# Point mutations in a minibinder for a four-helix bundle copper-binding protein

The starting design was a 93-residue minibinder that laid its β-strands and connecting loops against the helices of a four-helix bundle copper-binding protein from Glomeromycetes.

Target sequence, possibly one domain of the protein: MAQTSKSNFEQMKYCMDSSAACLNCAEHASDEGCARTCRINAELASCTAKLMSLNAPQLNTLIDLTIKSSKECAEMCIKHKNDHCQTCAHSCQNLAQSLRQVTE

Starting binder sequence: GKYSILDIEIDERTITVDFATKEDAKRAFELIKRKLKERGIEKLLIIWLGRPNELRGREVFSIWIRLNDDVSSNPEKLIKSHKEAVEIVKALQ

In silico complex, binder last:
């Protein structure tokens, strides 16, 4: 939680980018497991950005969940060679790495 | 070390290796894939080279390795493959 507003803003951007990429991937995914995983991650990522803006006491717990979800989402999406899945996978990877900076 | 490794993160399902340069990440990526194949575990894991990321003002190049639940529901095989992948990654240091 003790990150500067500038640092949190960067993580918030990663959250929103990943949320958008995940929703796009879910819309086009032919694998229902992948689509479901993407939709869950989009919700967690969006919520994380909102809790960051609120300086919420639940933020660190949510960040831990979002990191785990983002890693799973990246793994599911990287298996599919199409551009929307690859973009989603890399955005989720970047989000997980960025959020780790907050909890470290 | 032979590689400019910035960080190695290991959890129960994922290994991430961060490199300072694209060339070191690429060299390590090919070496790790070869080692996984030699041990017969490459299909139990998903390995990929991430797109460049910016962390704390520097460009980072990462290798990601994660358990592949799609190819086996045997948790003992997956746990063993993870441990072997950790050994391979740590040997890069």

All structures were computer models of binder and target together, so the binding outcomes drawn from them are predictions, not measurements.

The binder's Trp48 packed against target Glu75 and Ile78, and its Trp64 against target Lys71, Gln93 and Gln97. Binder Asp18, Asn53 and Ser62 hydrogen-bonded to that same Gln97, while binder Leu55 lay across it and its neighbors Ser98 and Gln101. Acidic binder residues formed salt bridges with the target's Lys71, Lys79 and Arg100. Each trial added a mutation to the running best, initially this design, and was compared with it.

## Trial 1: L55S

With L55S, in the binder's fourth strand, predicted affinity fell. Leucine had covered target Gln97, Ser98 and Gln101, whereas serine offered only a hydrogen bond to Gln101. Binder Glu54 also lost its backbone hydrogen bond to target Tyr14 and came near the like-charged target Glu10. Polar side chains have carbon stems that a leucine can bury, and the new bond probably could not replace that packing.

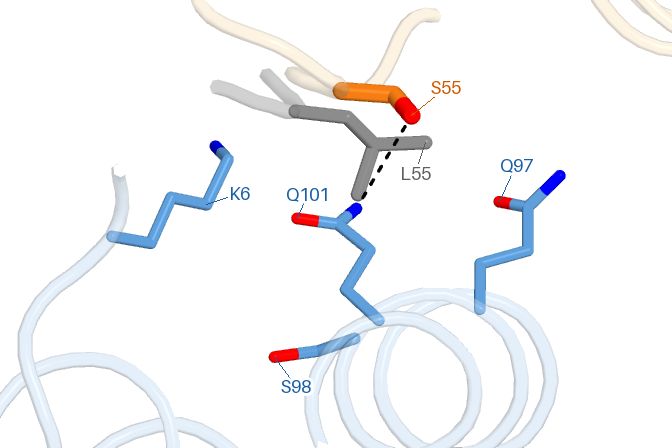
L55S near target Gln97, Ser98 and Gln101, with the old side chain in gray, the new one in orange and target residues in blue. Throughout, dashed lines are the polar contacts of just the one model drawn; some don't hold up in repeat predictions, and the text doesn't count them.

## Trial 2: D18N

D18N, in the second strand, left predicted binding unchanged. The neutral amide kept the hydrogen bond to target Gln97 but gave up the salt bridge to target Arg100, while binder Arg56 gained one with target Glu104. Either the charge at position 18 contributed little or the new pairing offset its loss. The starting design remained the running best.

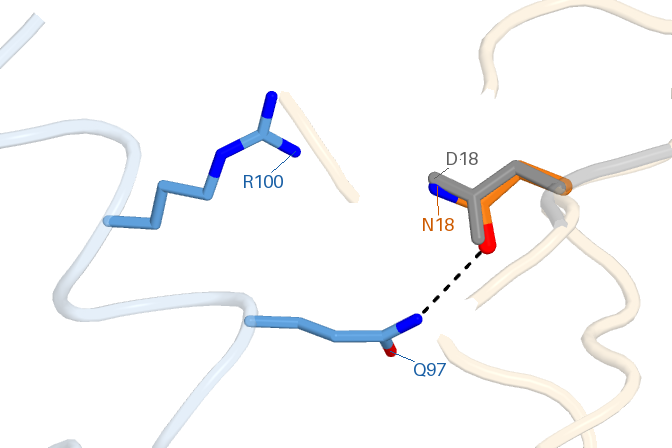
D18N beside target Gln97 and Arg100.

## Trial 3: N53M

The N53M variant was predicted to bind about as tightly as the running best and was not kept. In the fourth strand, asparagine had hydrogen-bonded to target Tyr14 and Gln97 and rested against target Asn94. Methionine packed against all of them, and its flexible chain may have fitted well enough to make up for the lost bonds.

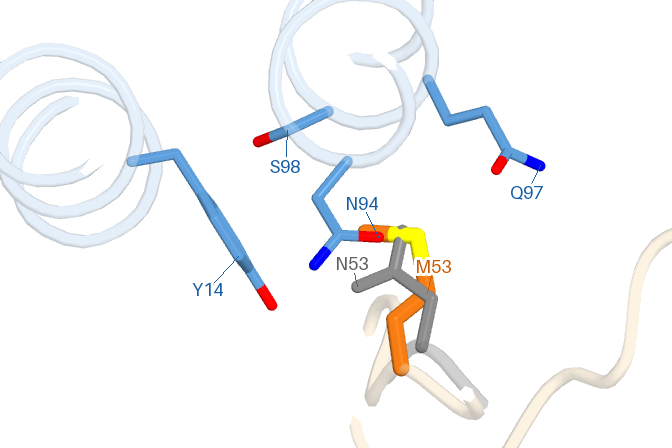
N53M among target Tyr14, Asn94, Gln97 and Ser98.

## Trial 4: T16H

T16H was predicted to bind much more weakly. The threonine, in the second strand, had only grazed target Gln97, and with histidine the binder could not be placed reliably on the target. A residue with little direct contact can still have little room, and the imidazole ring may have been too large for the space.

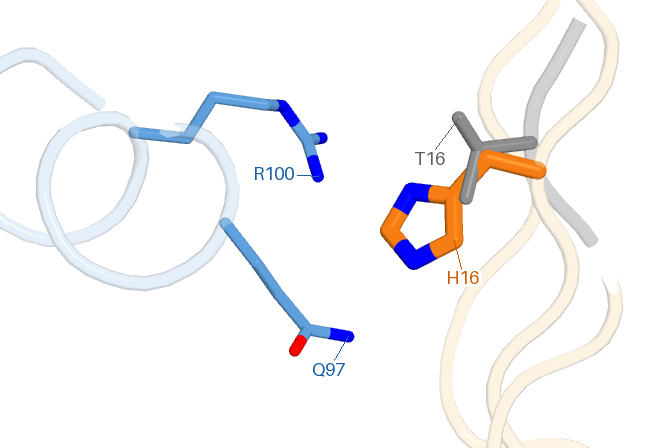
T16H near target Gln97 and Arg100.

## Trial 5: S62G

Predicted binding was reduced by S62G, in the fifth strand. Serine had hydrogen-bonded to target Gln97, while glycine made no consistent contact. Elsewhere, binder Arg13 gained a salt bridge to target Glu75 and binder Pro52 and Asn53 gained hydrogen bonds to target Asn94, but binder Thr14 and Ile46 lost packing. The missing hydroxyl was a likely cause, possibly along with glycine's tendency to destabilize strands.

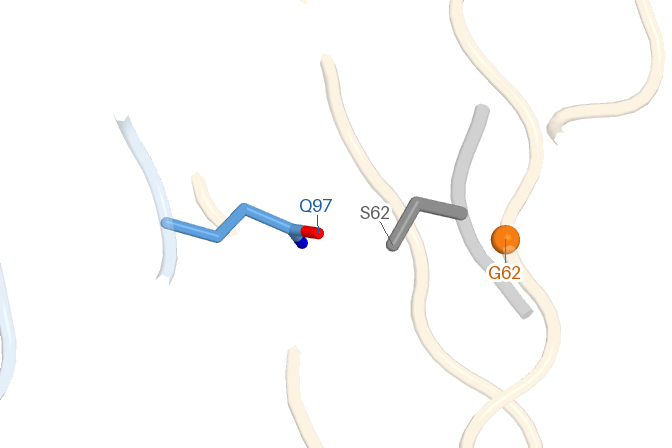
S62G opposite target Gln97.

## Trial 6: G50N

G50N made no appreciable difference to predicted affinity and was not retained. The loop glycine had scarcely reached target His90 and Gln93. Asparagine packed against both and hydrogen-bonded to target His90 and Asn94. Binder Thr14 and Ile46 meanwhile lost their packing on target Lys71 and Glu75, respectively, so gains around the loop may have been canceled elsewhere.

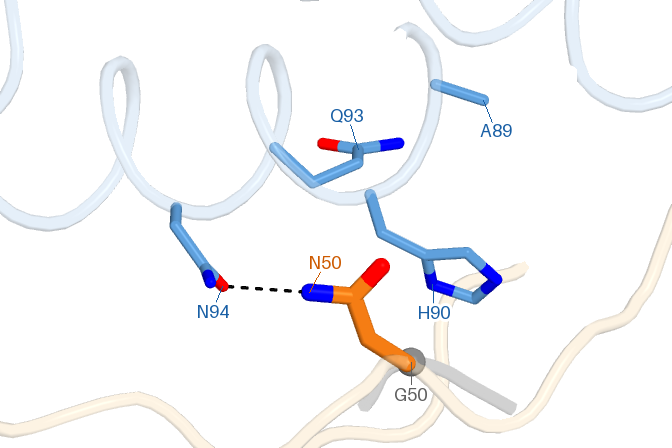
G50N beside target Ala89, His90, Gln93 and Asn94.

## Trial 7: E9L

E9L, in the first strand, was expected to give a weaker binder. Glutamate had formed salt bridges with target Lys71 and Arg100 and had also packed against the arginine. Leucine preserved only the packing, and binder Arg66 lost its contact with target Lys71. A site between positive charges appeared better served by a carboxylate than by a hydrocarbon of similar size.

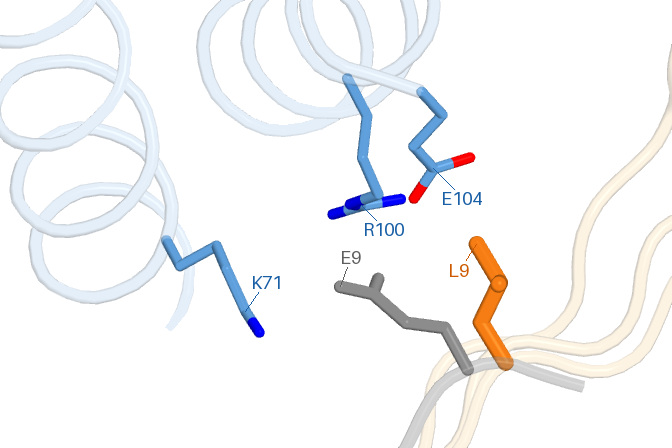
E9L near target Lys71, Arg100 and Glu104.

## Trial 8: T14E

Predicted affinity rose with T14E, which became the running best. In the second strand, threonine had simply packed against target Lys71. Glutamate kept that contact and added a salt bridge, as binder Glu9 gave up its own bridge to the lysine. Combining packing with charge pairing plausibly accounted for the gain. Binder Arg13 also paired with target Glu75, and binder Pro52 made a backbone hydrogen bond to target Asn94, but both contacts had appeared with S62G and E9L too and were evidently insufficient alone.

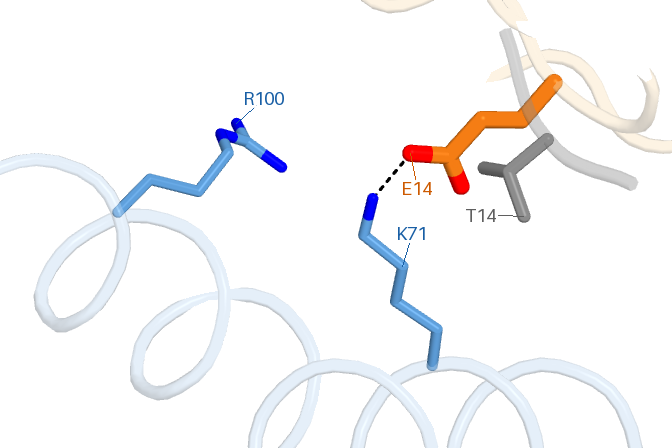
T14E near target Lys71 and Arg100.

## Trial 9: N53L

Added to the T14E design, N53L lowered predicted affinity. The binder's asparagine had hydrogen-bonded to target Tyr14, Gln97 and the backbone of Asn94. Leucine only packed against these residues, and binder Leu55 lost contact with target Gln97. Methionine had been tolerated in the starting design, so lost polarity was probably not the whole explanation; the branched leucine may have fitted less easily.

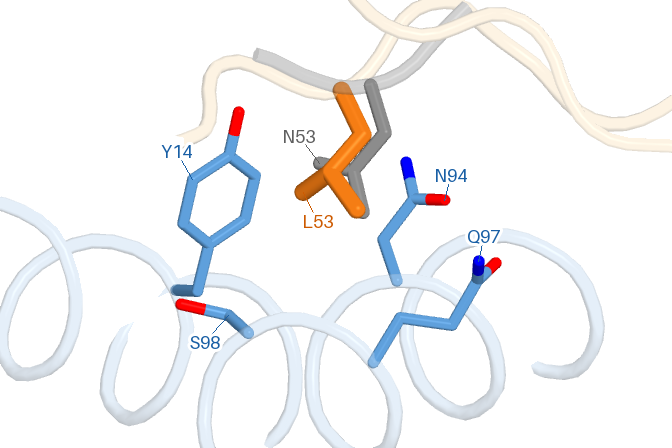
N53L among target Tyr14, Asn94, Gln97 and Ser98.

## Trial 10: R66Y

Predicted binding was essentially unchanged by R66Y, in the fifth strand, and the mutation was not adopted. Tyrosine retained arginine's packing against target Glu75 but replaced the salt bridge there with a hydrogen bond to target Gln93. Binder Trp48 gained packing on target Ala89 and His90. The exchange appeared roughly even, perhaps because binder Arg13 already supplied a positive partner for target Glu75.

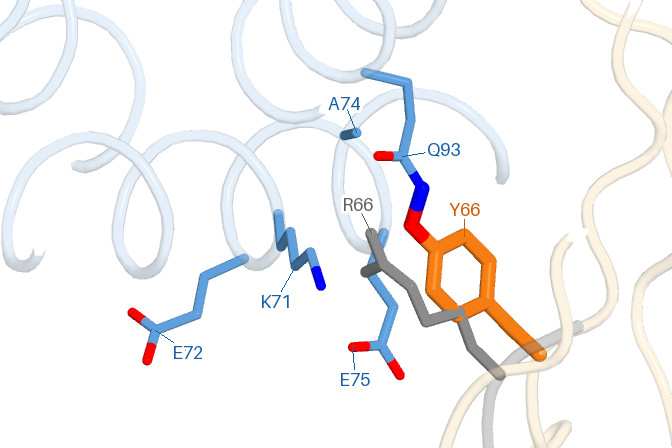
R66Y with target Lys71, Glu72, Ala74, Glu75 and Gln93.

## Trial 11: W64E

W64E caused a large fall in predicted affinity. In the running best, this fifth-strand tryptophan packed against target Gln93, and its replacement left no dependable model of the complex. Although target Lys71 and Arg100 lay nearby, a carboxylate apparently could not substitute for the broad indole ring, whose removal may have left a gap in the interface.

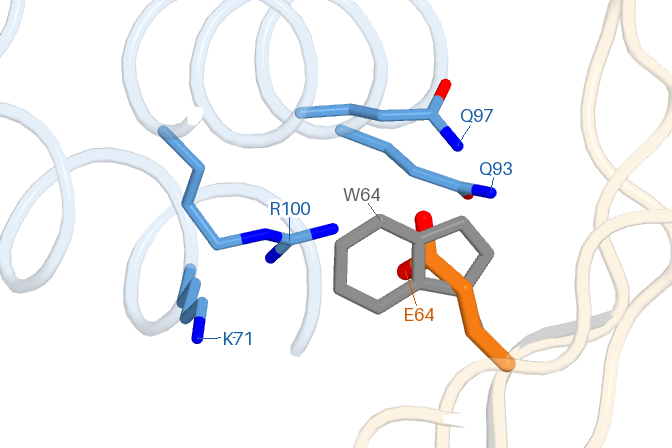
W64E, with the variant laid onto the earlier design's pose, near target Lys71, Gln93, Gln97 and Arg100.

## Trial 12: S62E

The S62E variant was expected to be a far weaker binder. Like serine, glutamate hydrogen-bonded to target Gln97, and it added packing there, while binder Trp64 gained contact with target Ala74. These contacts did not explain the decline, though crowding or burial of a charge could have. Together with S62G, the result suggested that this site needed a small, neutral hydrogen-bonding group.

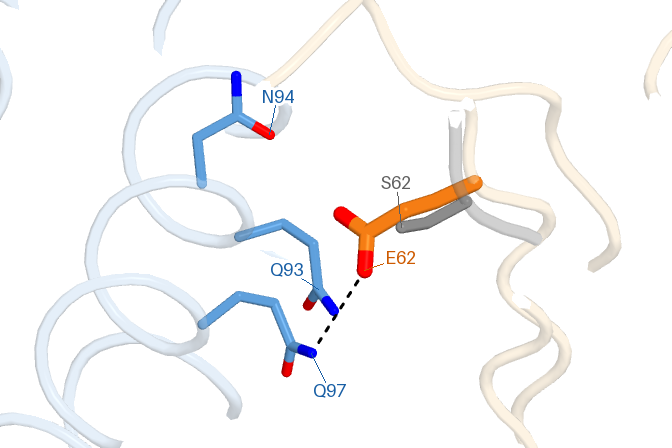
S62E beside target Gln93, Asn94 and Gln97.

## Trial 13: R56L

R56L, in the loop after the fourth strand, was predicted to bind more weakly. Arginine had packed against target Gln101 and hydrogen-bonded to its backbone. Leucine lost that bond and spread over target Gln97, Ser98 and Gln101, the patch occupied by binder Leu55. That neighbor lost contact with target Gln97 and gained contact with target Tyr14, suggesting that the new leucine displaced existing packing more than it added any.

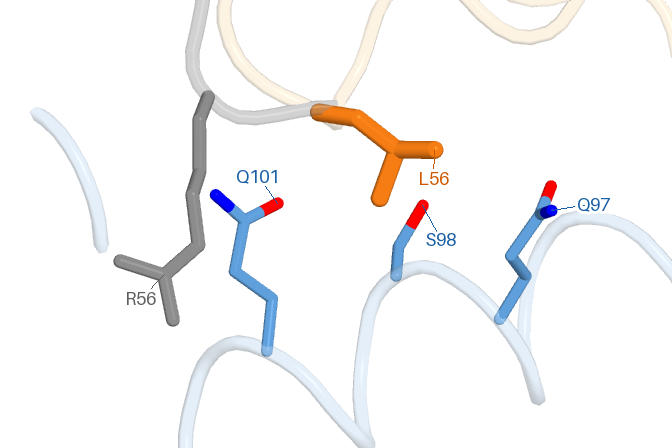
R56L, with the old binder laid onto the new pose, near target Gln97, Ser98 and Gln101.

## Trial 14: R51P

Predicted binding was sharply reduced by R51P. The loop arginine had packed against target His90, and the proline variant had no reliable binding position. Besides removing a long side chain, proline restricts the backbone, and directly before binder Pro52 it may have distorted the loop.

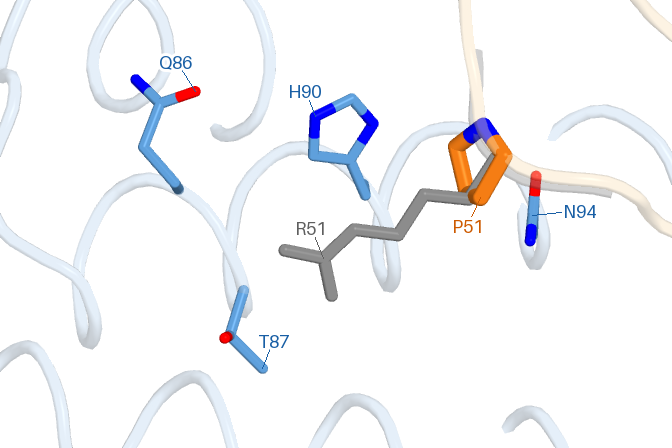
R51P, with the variant laid onto the earlier design's pose, near target Gln86, Thr87, His90 and Asn94.

## Trial 15: D18S

D18S was predicted to bind more tightly and was carried forward alongside T14E. In the running best, binder Asp18 had hydrogen-bonded to target Gln97 but no longer bridged to target Arg100. Serine made the same bond, so the contacts did not account for the improvement. Since the neutral but aspartate-sized asparagine had made no difference earlier, serine's smaller size may have mattered more than the loss of charge.

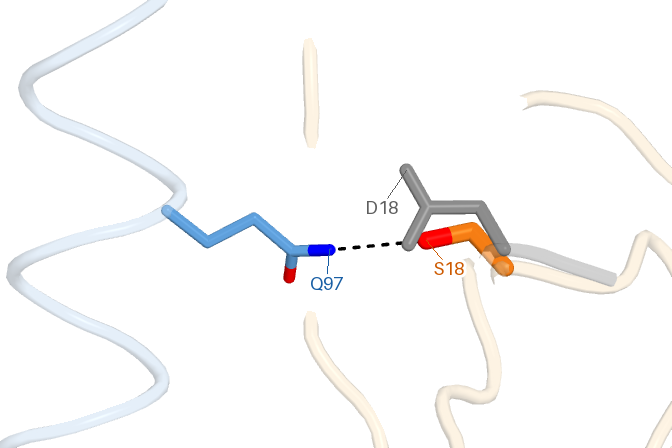
D18S opposite target Gln97.

## Trial 16: L55I

On the T14E+D18S design, L55I left predicted affinity about the same and was not kept. Isoleucine covered target Gln97, Ser98 and Gln101 as leucine had, although binder Arg56 lost its packing on target Gln101. Taken with L55S, this suggested that hydrophobic bulk mattered more here than exact shape.

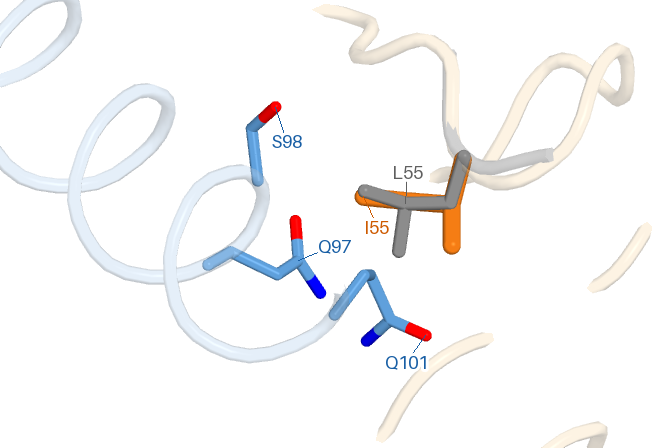
L55I against target Gln97, Ser98 and Gln101.

## Trial 17: N53L

Tested with Ser18 now in the binder, N53L again reduced predicted binding. Hydrogen bonds to target Gln97 and the backbone of target Asn94 gave way to packing on those residues and target Tyr14. Binder Leu55 and Trp64 both lost contact with target Gln97, and binder Arg56 stopped packing on target Gln101. Leucine thus seemed to disturb its neighbors in both backgrounds.

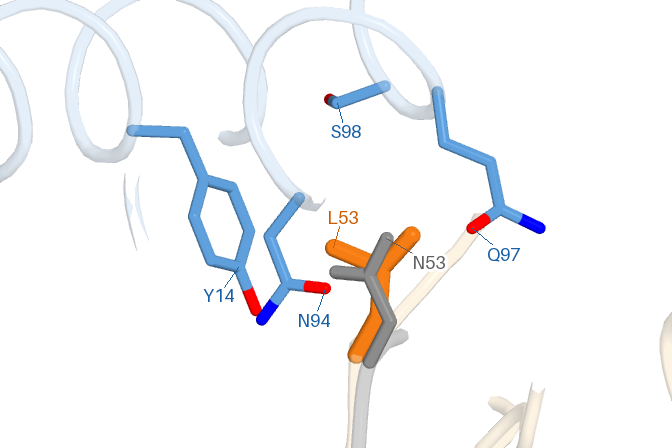
N53L in the T14E+D18S design, among target Tyr14, Asn94, Gln97 and Ser98.

## Trial 18: S18H

With S18H, predicted affinity fell steeply. Serine's hydrogen bond to target Gln97 was lost, and histidine made only marginal contact there. Binder Asn53 lost its own bond to that glutamine and gained others to target Tyr14 and Asn94, while binder Glu9 and Glu14 lost packing. As at nearby binder position 16, the ring may have been too bulky for the sheet to settle against the target.

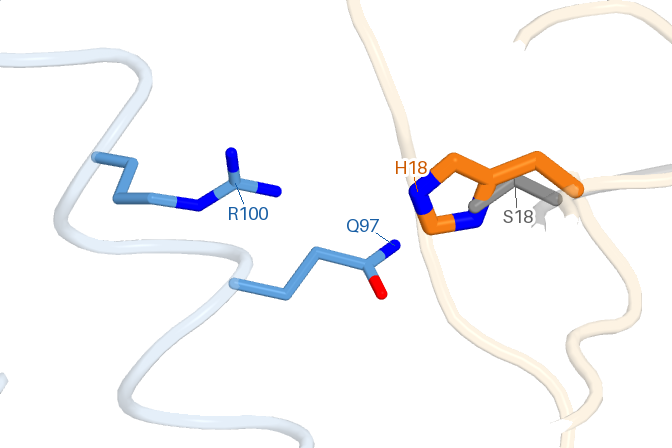
S18H near target Gln97 and Arg100.

## Trial 19: N53V

N53V was expected to yield a much weaker binder. Valine packed against target Tyr14 and Asn94, but lacked asparagine's hydrogen bonds and no longer reached target Gln97. A new hydrogen bond from binder Trp48 to target Gln93 did not compensate. The order of methionine, leucine and valine, though drawn from different backgrounds, suggested that a nonpolar replacement needed both reach and flexibility.

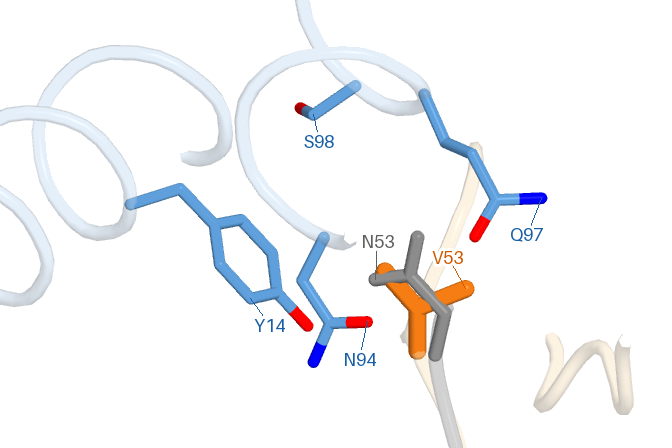
N53V among target Tyr14, Asn94, Gln97 and Ser98.

## The final design

The best design overall was T14E+D18S, which was predicted to bind more tightly than the starting design and had a confidently modeled interface.

Final binder sequence: GKYSILDIEIDEREITVSFATKEDAKRAFELIKRKLKERGIEKLLIIWLGRPNELRGREVFSIWIRLNDDVSSNPEKLIKSHKEAVEIVKALQ

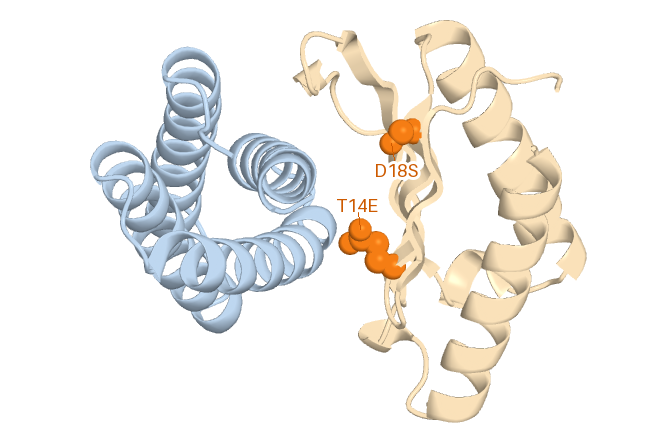
The final complex, with the target in pale blue, the binder in pale orange and the side chains of T14E+D18S as orange spheres.

## What the target wants from a binder

The predictions favored small, neutral hydrogen-bonding side chains around target Gln97: serine at binder positions 18 and 62, with asparagine at 53, where methionine was also tolerated. They favored larger surfaces alongside these, namely tryptophan at binder position 64 against target Gln93 and Gln97, and leucine or isoleucine at 55 across target Gln97, Ser98 and Gln101. Binder Trp48 packed against target Ile78 and Gln93 but was never varied.

Among charged residues, the predictions favored glutamate at binder positions 14 and 9, facing target Lys71 and Arg100, respectively. Arginine was preferred to the single alternatives tried at binder position 51, against target His90, and at 56, against target Gln101. Asparagine at binder position 50 and tyrosine at 66 were accepted without predicted gain.

The predictions most strongly disfavored histidine at binder position 16 or 18, glutamate at 62 or 64, proline at 51 and valine at 53. They also argued against leucine at 9, 53 or 56, serine at 55 and glycine at 62. Extra contacts alone did not raise predicted affinity, which seemed to depend more on side chains that fitted the available space without unsettling their neighbors.